# Nanobody substitutions against gamma-glutamylcyclotransferase

Target, gamma-glutamylcyclotransferase from Branchiostoma: MRNFVRFMMAGKDTFLYFGYGSNLLKERIQINSPTAQFKAIGNVQDYRLGFYGSWSRWGGGVATIDPTPGHTLWGVVWQIGMENLDALNKQEGVKDNDQGVYRPVELSVKTSTGETLTCRSYRIIDTSQPNLPSPQYMEVLLGGARQQGLPEEYIRELAEIQTNDYKGPVQIMEDLKKNSKS

Starting nanobody, numbered sequentially along the chain: QVQLVESGGGLVQPGGSLRLSCAASGSTGFFFYRGWYRQAPGKQRELVAHIGMLGTTDYADSVKGRFTISRDNAKNTVYLQMNSLKPEDTAVYYCNELSIPRADGGGGAGGLYGSWGQGTQVTVSS

This is the structural model for those sequences.
């Protein structure tokens, strides 16, 4: 599973990454992966979002993809410079022998134009603790979905996801303000 | 381009109340937060209160229990109800929004924008 093979066709010294959570927002993914560039929106079949864990950085559960026959999950394919791979892995808490938070996976993503792209992505290792995301986490996810133009029907489904009532700080929201345009 | 117009400032006695309004135009209707910062003479601009798209609120400690932020989505307007006003609340109050315009034709053109209003004066006479 963790033996990711780089076979990206996106050009020299890059890889393709499929994001479906907080990394739907360009200004979020570019905090740790400043070379990230939009490639396409796309989907994977037979998956849906699930939320797990208790992460102080976000005040709740964070997203993964759960095998779910009949469901379609949308996200963004980012083209990212190889120099950002270690930072992305660190953001995802990747560790040897599945001792971290997420593990890398390979997904076949169908773009909105019909092309199939093989992409690096990430799945939570420990799904034993379902937990609601914070409102701030979902605001970033929904903001990214709208920014990238995911299908309106899918965005409506995302907007129905229940959140917890976390009211504490989320540092990433301050980082987004610093990265915003005026 | 988002344009923010504040109203509702003025002069009030200590213990009084004011209600500020911030109407937005040019917005997609999605914002991470909209709210109020204030700046007293010689001081840095500081957060007063803001409200997120999903209704989350954040208040400065100095205003908790006295100020209430709320929103009217139909009017694209955010309100700050300021009760039990003190001389220390005297400042120019600025509406601020962090938002996303609608992205057409794909994701690469989208942005994240911070916007400021022109400010409205609140004066609490001692």
């Amino acid at each position: 599973m963790r033996n990711f093979v780089r076979f990206m066709m996106a050009g020299k010294d890059t890889f393709l990454y499929f994001g479906y959570g907080s990394n739907l927002l360009k200004e979020r993914i570019q905090i740790n992966s400043p070379t990230a560039q939009f490639k396409a929106i796309g989907n994977v079949q037979d998956y849906r979002l699930g939320f797990y864990g208790s992460w102080s950085r976000w005040g709740g559960g964070v997203a993964t993809i759960d095998p779910t026959p009949g469901h379609t999950l949308w996200g963004v394919v980012w083209q990212i410079g190889m120099e950002n791979l270690d930072a992305l892995n660190k953001q995802e808490g990747v560790k040897d022998n599945d001792q971290g938070v997420y593990r890398p996976v390979e997904l076949s993503v169908k773009t909105s134009t019909g092309e199939t792209l093989t992409c690096r992505s990430y799945r939570i290792i420990d799904t034993s603790q379902p937990n609601l995301p914070s409102p701030q986490y979902m605001e970033v996810l929904l903001g990214g979905a709208r920014q990238q133009g995911l299908p309106e029907e899918y965005i409506r489904e995302l907007a129905e996801i229940q959140t917890n009532d976390y009211k504490g700080p989320v540092q990433i929201m301050e980082d987004l303000k610093k990265n915003s345009k005026s | 381009q988002v344009q923010l117009v504040e109203s509702g400032g003025g002069l009030v006695q200590p213990g009084g109340s004011l209600r500020l309004s911030c109407a937005a135009s040019g917005s997609t209707g999605f914002f991470f937060y909209r709210g109020w910062y204030r700046q007293a003479p010689g001081k840095q601009r500081e957060l007063v209160a803001h409200i997120g798209m999903l209704g989350t609120t954040d208040y400065a400690d100095s205003v908790k229990g006295r100020f209430t932020i709320s929103r009217d989505n139909a009017k694209n307007t955010v309100y700050l109800q300021m009760n039990s006003l003190k001389p220390e609340d005297t400042a120019v109050y600025y509406c601020n929004e962090l938002s996303i315009p609608r992205a057409d034709g794909g994701g690469g053109a989208g942005g994240l924008y911070g916007s400021w209003g022109q400010g409205t004066q609140v004066t609490v006479s001692s």

All structures and binding effects below are computed, not measured, and any of them could be mistaken.

## L54->F with Y113->R

What happens when the nanobody's L54, in CDR2, becomes phenylalanine and its Y113, in CDR3, becomes arginine?

Result: Predicted affinity decreases greatly, so the working design keeps L54 and Y113. F54 still packs against the target's P135, M138, E139 and L142, keeps its backbone H-bond to E139 and adds T163. Y113 rests on the target's K181, whereas R113 has no steady contact. Arginine and K181 are both positively charged, so repulsion may contribute, though the pair doesn't show which substitution does the harm.

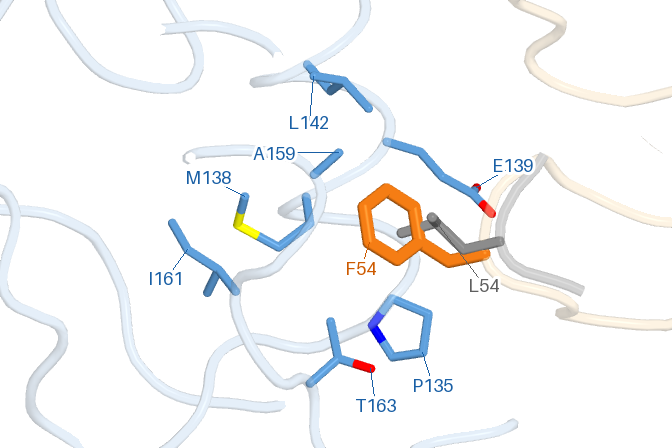
Close-up of L54->F, with the old side chain gray, the new one orange and target residues P135, M138, E139, L142, A159, I161 and T163 blue. The close-ups each come from a single predicted structure, whose polar contacts are dashed; the text counts only contacts that most of the models share.

## I100->V with R102->W

Both residues sit in the nanobody's CDR3. Does trimming I100 to valine while replacing charged R102 with tryptophan change binding?

Result: Hardly at all, by the model; the mutant ranks about level and neither substitution is adopted. V100 keeps its packing on the target's Q147 but loses G143. R102's salt bridge with the target's E152 disappears, and W102 finds no steady partner. F30 gains packing on E139, and G108 a backbone H-bond to Q148. These gains may offset the losses.

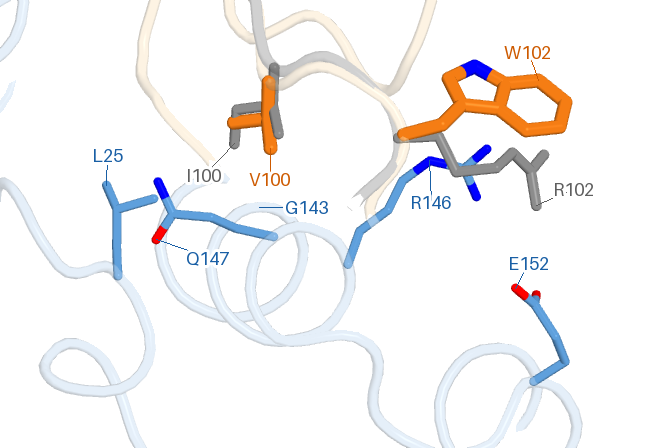
Close-up of I100->V and R102->W, with target residues L25, G143, R146, Q147 and E152.

## F30->L with G110->I

Can F30 in CDR1 give up its aromatic ring while G110 in CDR3 takes on a bulky side chain?

Result: This mutant is predicted to destabilize the complex severely, and both original residues stay. L30 still packs on the target's R146, as F30 does. At the other site, G110's backbone H-bond to the target's K26 is lost, and I110 makes no steady contact. Isoleucine is far larger than glycine, so crowding is one possible reason, but the two effects can't be separated.

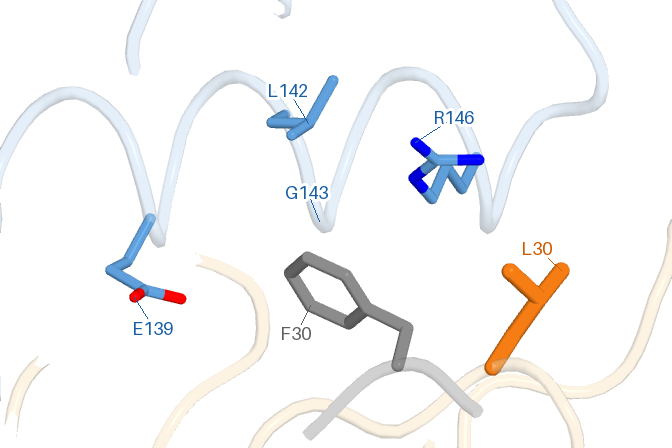
Close-up of F30->L, with target residues E139, L142, G143 and R146.

## A109->G with G111->S

What if two neighboring spots in CDR3 change together, A109 losing its methyl group and G111 gaining a hydroxyl?

Result: The mutant is more likely to bind, by the model, and both substitutions join the working design. G109 forms a backbone-backbone H-bond with the target's Q147, where A109 has no steady contact. S111 makes a side-chain H-bond to K26, while G110's backbone H-bond to that lysine is lost. Serine offers a polar group that glycine lacks, which may help, but the credit belongs to the pair.

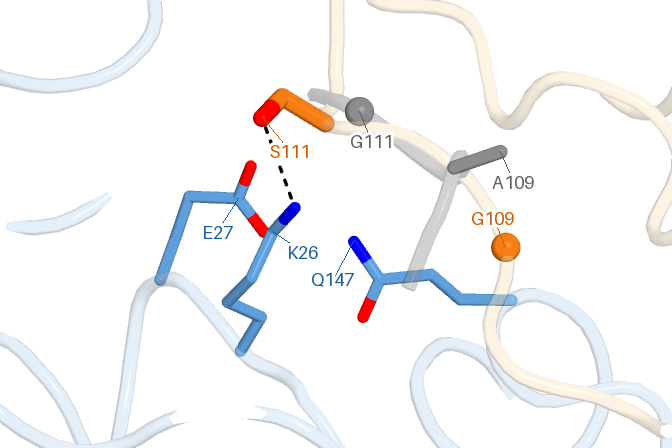
Close-up of G111->S and A109->G, with target residues K26, E27 and Q147.

## G55->M with T56->G and G108->F

How does the complex respond when G55 and T56 in CDR2 become methionine and glycine, and G108 in CDR3 becomes phenylalanine?

Result: It is expected to hurt badly, and none of the three is kept. T56 packs on the target's P135, Q136 and E139 and H-bonds to E139; G56 only comes near E139. F108 packs on the target's F38 but gives up G108's backbone-backbone H-bond with Q148. M55 adds little, though M53 gains packing on E139 and R146. Glycine has no side chain to replace threonine's contacts, which may be part of the cost.

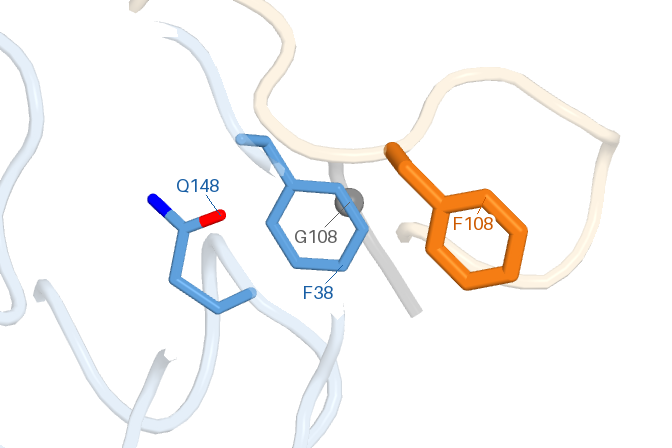
Close-up of G108->F, with target residues F38 and Q148.

## I100->F with G107->E

Would an aromatic ring at 100 and a negative charge at 107, both in CDR3, suit the target?

Result: The mutant ranks lower, so I100 and G107 remain. F100 packs on the same target residues as I100: G143, R146 and Q147. E107 even gains contacts, packing on I41 and H-bonding to S112. The contacts therefore don't explain the predicted loss, and nothing here separates the two substitutions.

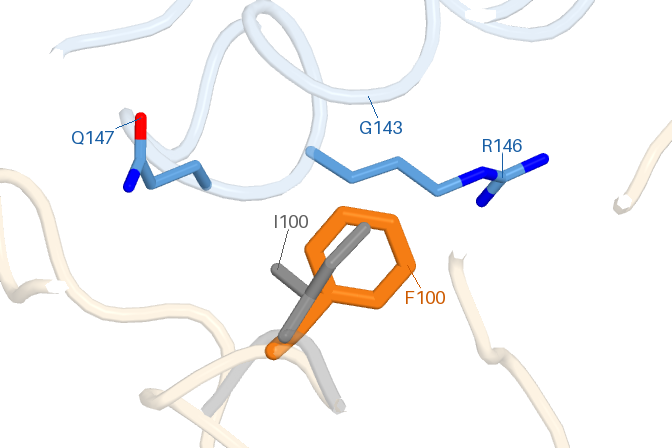
Close-up of I100->F, with target residues G143, R146 and Q147.

## L98->S

L98 lies near the start of CDR3. Can a small, polar serine take its place?

Result: Predicted affinity falls sharply, and L98 stays in the working design. Leucine packs on the target's S180, while the model can't place S98 with confidence. With no other substitution involved, the effect belongs to this position. Serine is smaller and more polar than leucine, so lost hydrophobic packing is a likely reason.

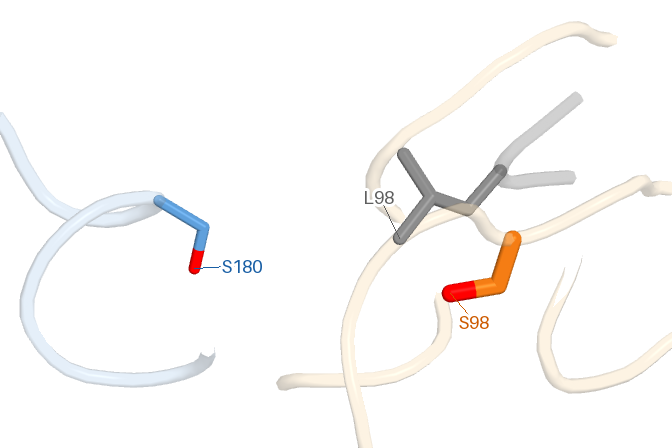
Close-up of L98->S, with target residue S180.

## L54->M with S111->K

What does the model make of a flexible methionine at 54 in CDR2, paired with a long, positive lysine at 111 in CDR3?

Result: No real change is predicted, and the working design is left alone. M54 keeps both the packing on the target's M138, E139 and L142 and the backbone H-bond to E139. K111 loses S111's H-bond to K26 and merely sits near K26, E27, Q30 and Q147. M53 swaps its backbone H-bond to E139 for packing, and N96 gains H-bonds to S180. Methionine and leucine are both hydrophobic and similar in size, which fits the preserved contacts at 54.

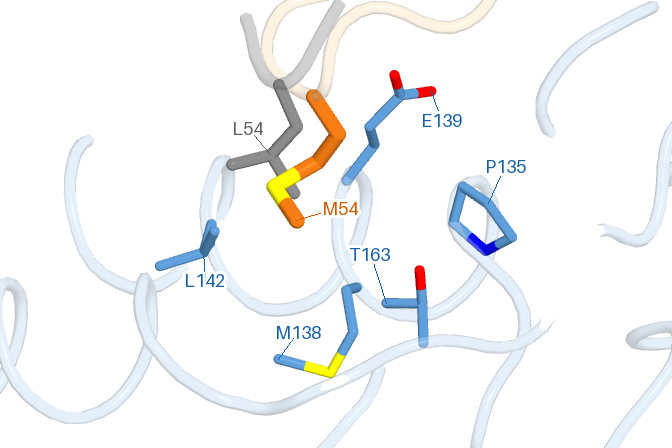
Close-up of L54->M, with target residues P135, M138, E139, L142 and T163.

## I100->N with S111->Q and L112->N

Suppose three CDR3 positions all carry amide side chains. Does the loop still hold the target?

Result: Much less well, according to the prediction, and all three substitutions are dropped. I100 packs on the target's G143, R146 and Q147; S111 H-bonds to K26; L112 packs on L25 and E27 and makes a backbone H-bond to E27. None of the replacements has a confidently predicted position. Two hydrophobic residues become polar, a plausible reason, though the three effects are tangled.

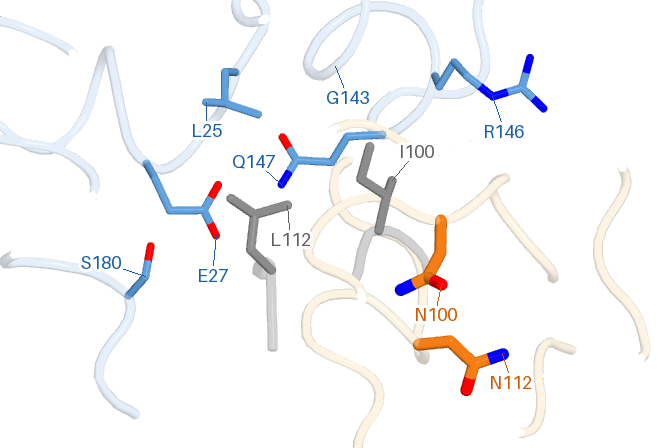
Close-up of I100->N and L112->N, with target residues L25, E27, G143, R146, Q147 and S180.

## F32->L

F32 is a CDR1 residue. What if its aromatic ring gives way to a smaller leucine?

Result: This substitution is predicted to stabilize the complex, and L32 is carried forward. F32 packs on the target's L25, E139, V140, G143 and M173, whereas L32 keeps only M173 and adds L176. Elsewhere, Y33 gains an H-bond to S180 and G109 a backbone H-bond to Q148. The smaller side chain may leave its neighbors room to settle, an inference that would explain how fewer contacts at 32 accompany a better prediction.

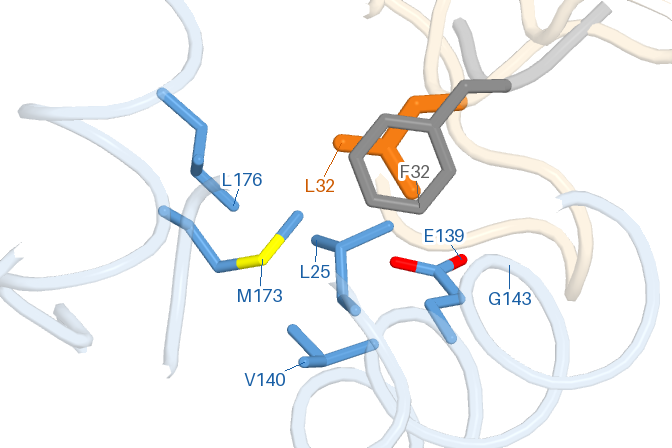
Close-up of F32->L, with target residues L25, E139, V140, G143, M173 and L176.

## L54->F

Tested alone on the current working design, is phenylalanine acceptable at 54 in CDR2?

Result: The mutant is less likely to bind, by the model, so L54 is retained. F54 keeps the leucine's packing on the target's M138, E139 and L142 and its backbone H-bond to E139, and adds P135 and T163. Meanwhile M53 loses packing on L142, and T56 on E139. The larger ring may disturb these neighbors, so more contact at one position need not mean a better interface.

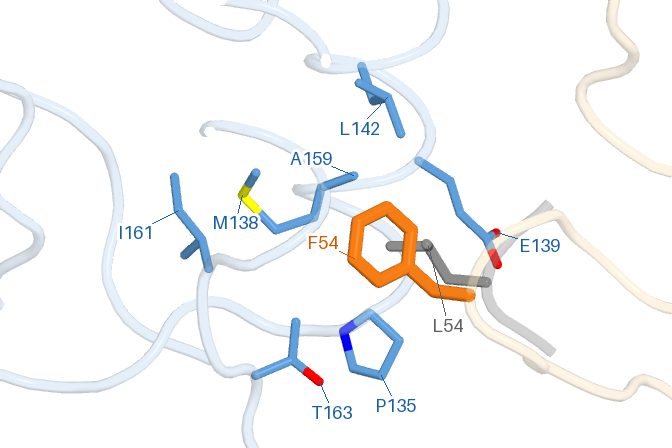
Close-up of L54->F, with target residues P135, M138, E139, L142, A159, I161 and T163.

## A103->P with G105->P and G114->D

How do two prolines in CDR3 and an aspartate at the loop's end affect the complex?

Result: Predicted affinity increases, and all three enter the working design. P103 packs on the target's G149, P105 has no steady contact, and D114 both H-bonds to and packs on S180. Y33 gains packing on M173, L54 on P135, and G108 a backbone-backbone H-bond with Q148. In exchange, L32 loses L176, L98 loses S180 and G109 loses its H-bond to Q148. Aspartate's polar side chain suits the new H-bond, but the gain can't be assigned to any one substitution.

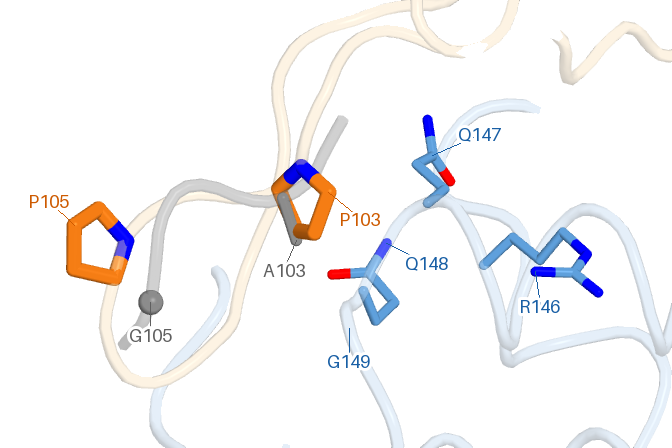
Close-up of A103->P and G105->P, with target residues R146, Q147, Q148 and G149.

## P103->L with L112->V

Can CDR3 exchange the proline at 103 for leucine and shorten L112 to valine?

Result: The model ranks this mutant far lower, and P103 and L112 stay. L103 no longer packs firmly on the target's G149. V112 keeps the backbone H-bond to E27 and gains contacts with S180 and K181, but loses packing on L25 and L176. L32 also loses M173, and Y33 loses K177 and S180. Valine is smaller than leucine, which may explain its lost hydrophobic contacts; the share due to each substitution is unknown.

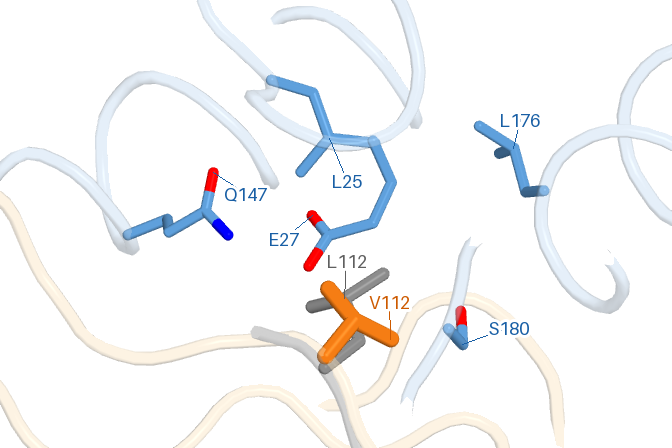
Close-up of L112->V, with target residues L25, E27, Q147, L176 and S180.

## I100->G

What remains if the side chain at 100, in CDR3, is removed altogether?

Result: A weaker complex is predicted, and I100 is kept. Isoleucine packs on the target's G143, R146 and Q147; glycine has no steady contact. F30 picks up packing on G143 and Q147, but L32 loses M173, and Y33 loses K177 and S180. The missing hydrophobic bulk is the likely reason, and here the substitution stands alone.

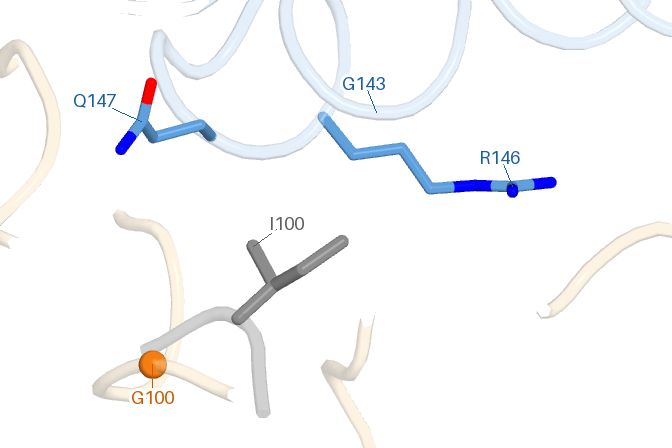
Close-up of I100->G, with target residues G143, R146 and Q147.

## G108->E

Does a long, negatively charged side chain fit at 108 in CDR3?

Result: It is expected to hurt, and the glycine remains. E108 packs on the target's F38 but loses the backbone-backbone H-bond with Q148. L98 gains packing on S180, while Y33 loses M173 and S180, and Y37 loses K181. Size is a reasonable suspect, since any side chain here is bulkier than glycine's lone hydrogen.

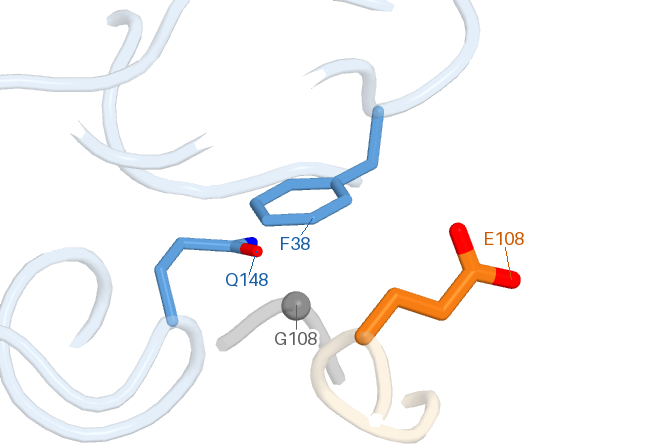
Close-up of G108->E, with target residues F38 and Q148.

## G55->L

Would a hydrophobic leucine at 55 in CDR2 find something to hold?

Result: The prediction barely moves, and G55 stays. Both glycine and leucine only come near the target's E139. Y33 loses packing on M173, and L112 on L176, without a clear predicted penalty. A hydrophobic side chain with no hydrophobic partner would be expected to add little.

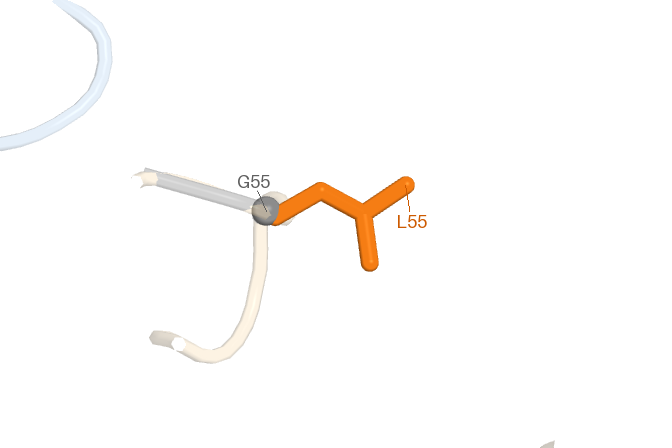
Close-up of G55->L, where no target residue is close enough to be drawn.

## N96->R with G108->V

What if N96, at the start of CDR3, becomes a positive arginine while G108 becomes a compact valine?

Result: The complex is predicted to be strongly destabilized, and neither substitution is adopted. R96 gains a side-chain H-bond to the backbone of the target's K177. V108 packs on F38 but loses the backbone-backbone H-bond with Q148. L32 also loses M173, Y33 loses S180 and L54 loses P135. Added bulk at 108 may again be costly, though R96 could share the blame.

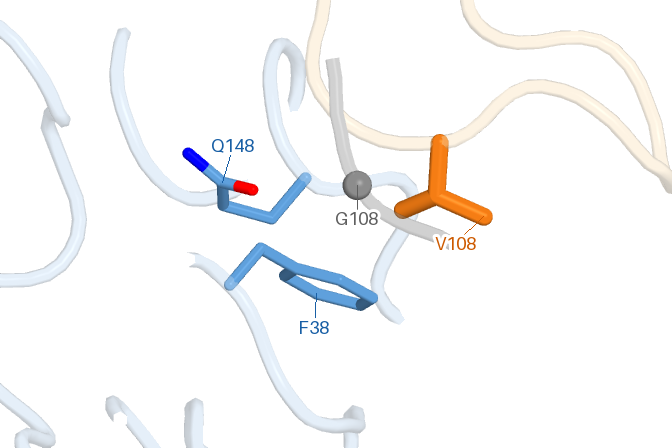
Close-up of G108->V, with target residues F38 and Q148.

## M53->N with T56->R and L98->W

Can CDR2 take asparagine at 53 and arginine at 56 while CDR3 takes tryptophan at 98?

Result: The mutant ranks lower, and the working design is unchanged. N53 loses M53's packing on the target's L142 and backbone H-bond to E139. R56 keeps P135 but loses Q136 and E139. W98 retains L176 and adds K177, and D114 gains a salt bridge with K177; L32 and Y33, however, lose contacts. Asparagine is smaller and more polar than methionine, which may weaken the grip on L142, but the three effects are inseparable.

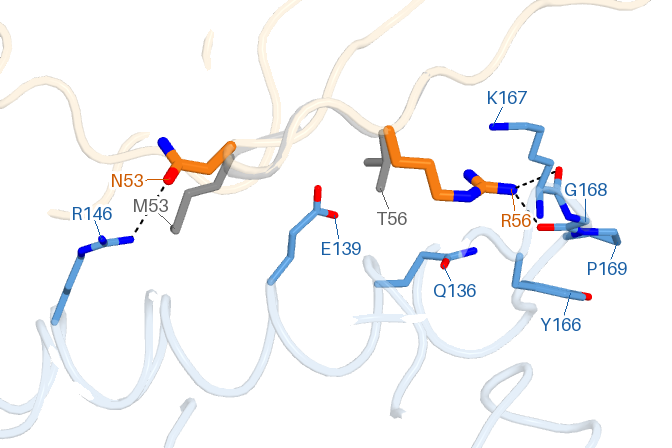
Close-up of T56->R and M53->N, with target residues Q136, E139, R146, Y166, K167, G168 and P169.

## The best design

Which sequence ranks highest? The one carrying A109->G, G111->S, F32->L, A103->P, G105->P and G114->D, predicted to bind far better than the start.

Final nanobody: QVQLVESGGGLVQPGGSLRLSCAASGSTGFFLYRGWYRQAPGKQRELVAHIGMLGTTDYADSVKGRFTISRDNAKNTVYLQMNSLKPEDTAVYYCNELSIPRPDPGGGGGSLYDSWGQGTQVTVSS

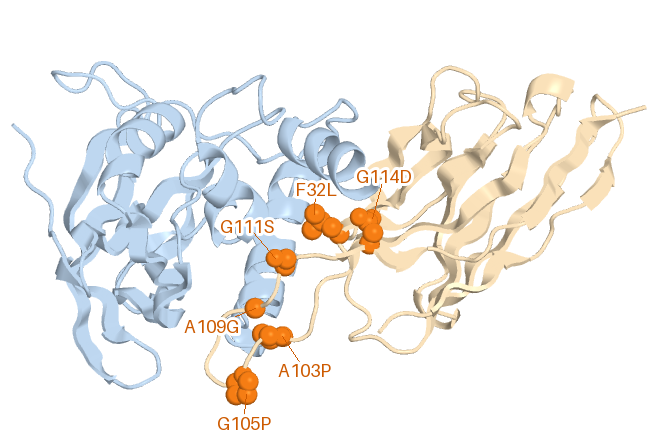
The whole final complex, with the target pale blue, the binder pale orange and the side chains that differ from the start as orange spheres.

## What does this target want from a binder?

The predictions favor medium-sized hydrophobic side chains at several nanobody positions. Leucine at 54 meets P135, M138, E139 and L142; methionine looks tolerable there, phenylalanine does not. Isoleucine at 100 covers G143, R146 and Q147; valine appears acceptable, while glycine is predicted to weaken binding. Leucine at 98 is clearly preferred to serine, and leucine at 32 to phenylalanine. Leucine at 112 also looks worth keeping, though its replacements were only tried alongside others.

Polar contacts matter too. T56 pairs with E139, S111 with K26 and D114 with S180, although no substitution at these positions was tested alone.

Glycine at 108 is best left bare: glutamate alone is predicted to hurt, and phenylalanine and valine both appear in poorly ranked mutants. The prolines at 103 and 105 are favored only as part of a group with D114.

What should be avoided? Bulk at 108, polar replacements for the hydrophobic residues, and the assumption that more contacts mean tighter binding. F54 gains contacts yet ranks lower; L32 loses some yet ranks higher.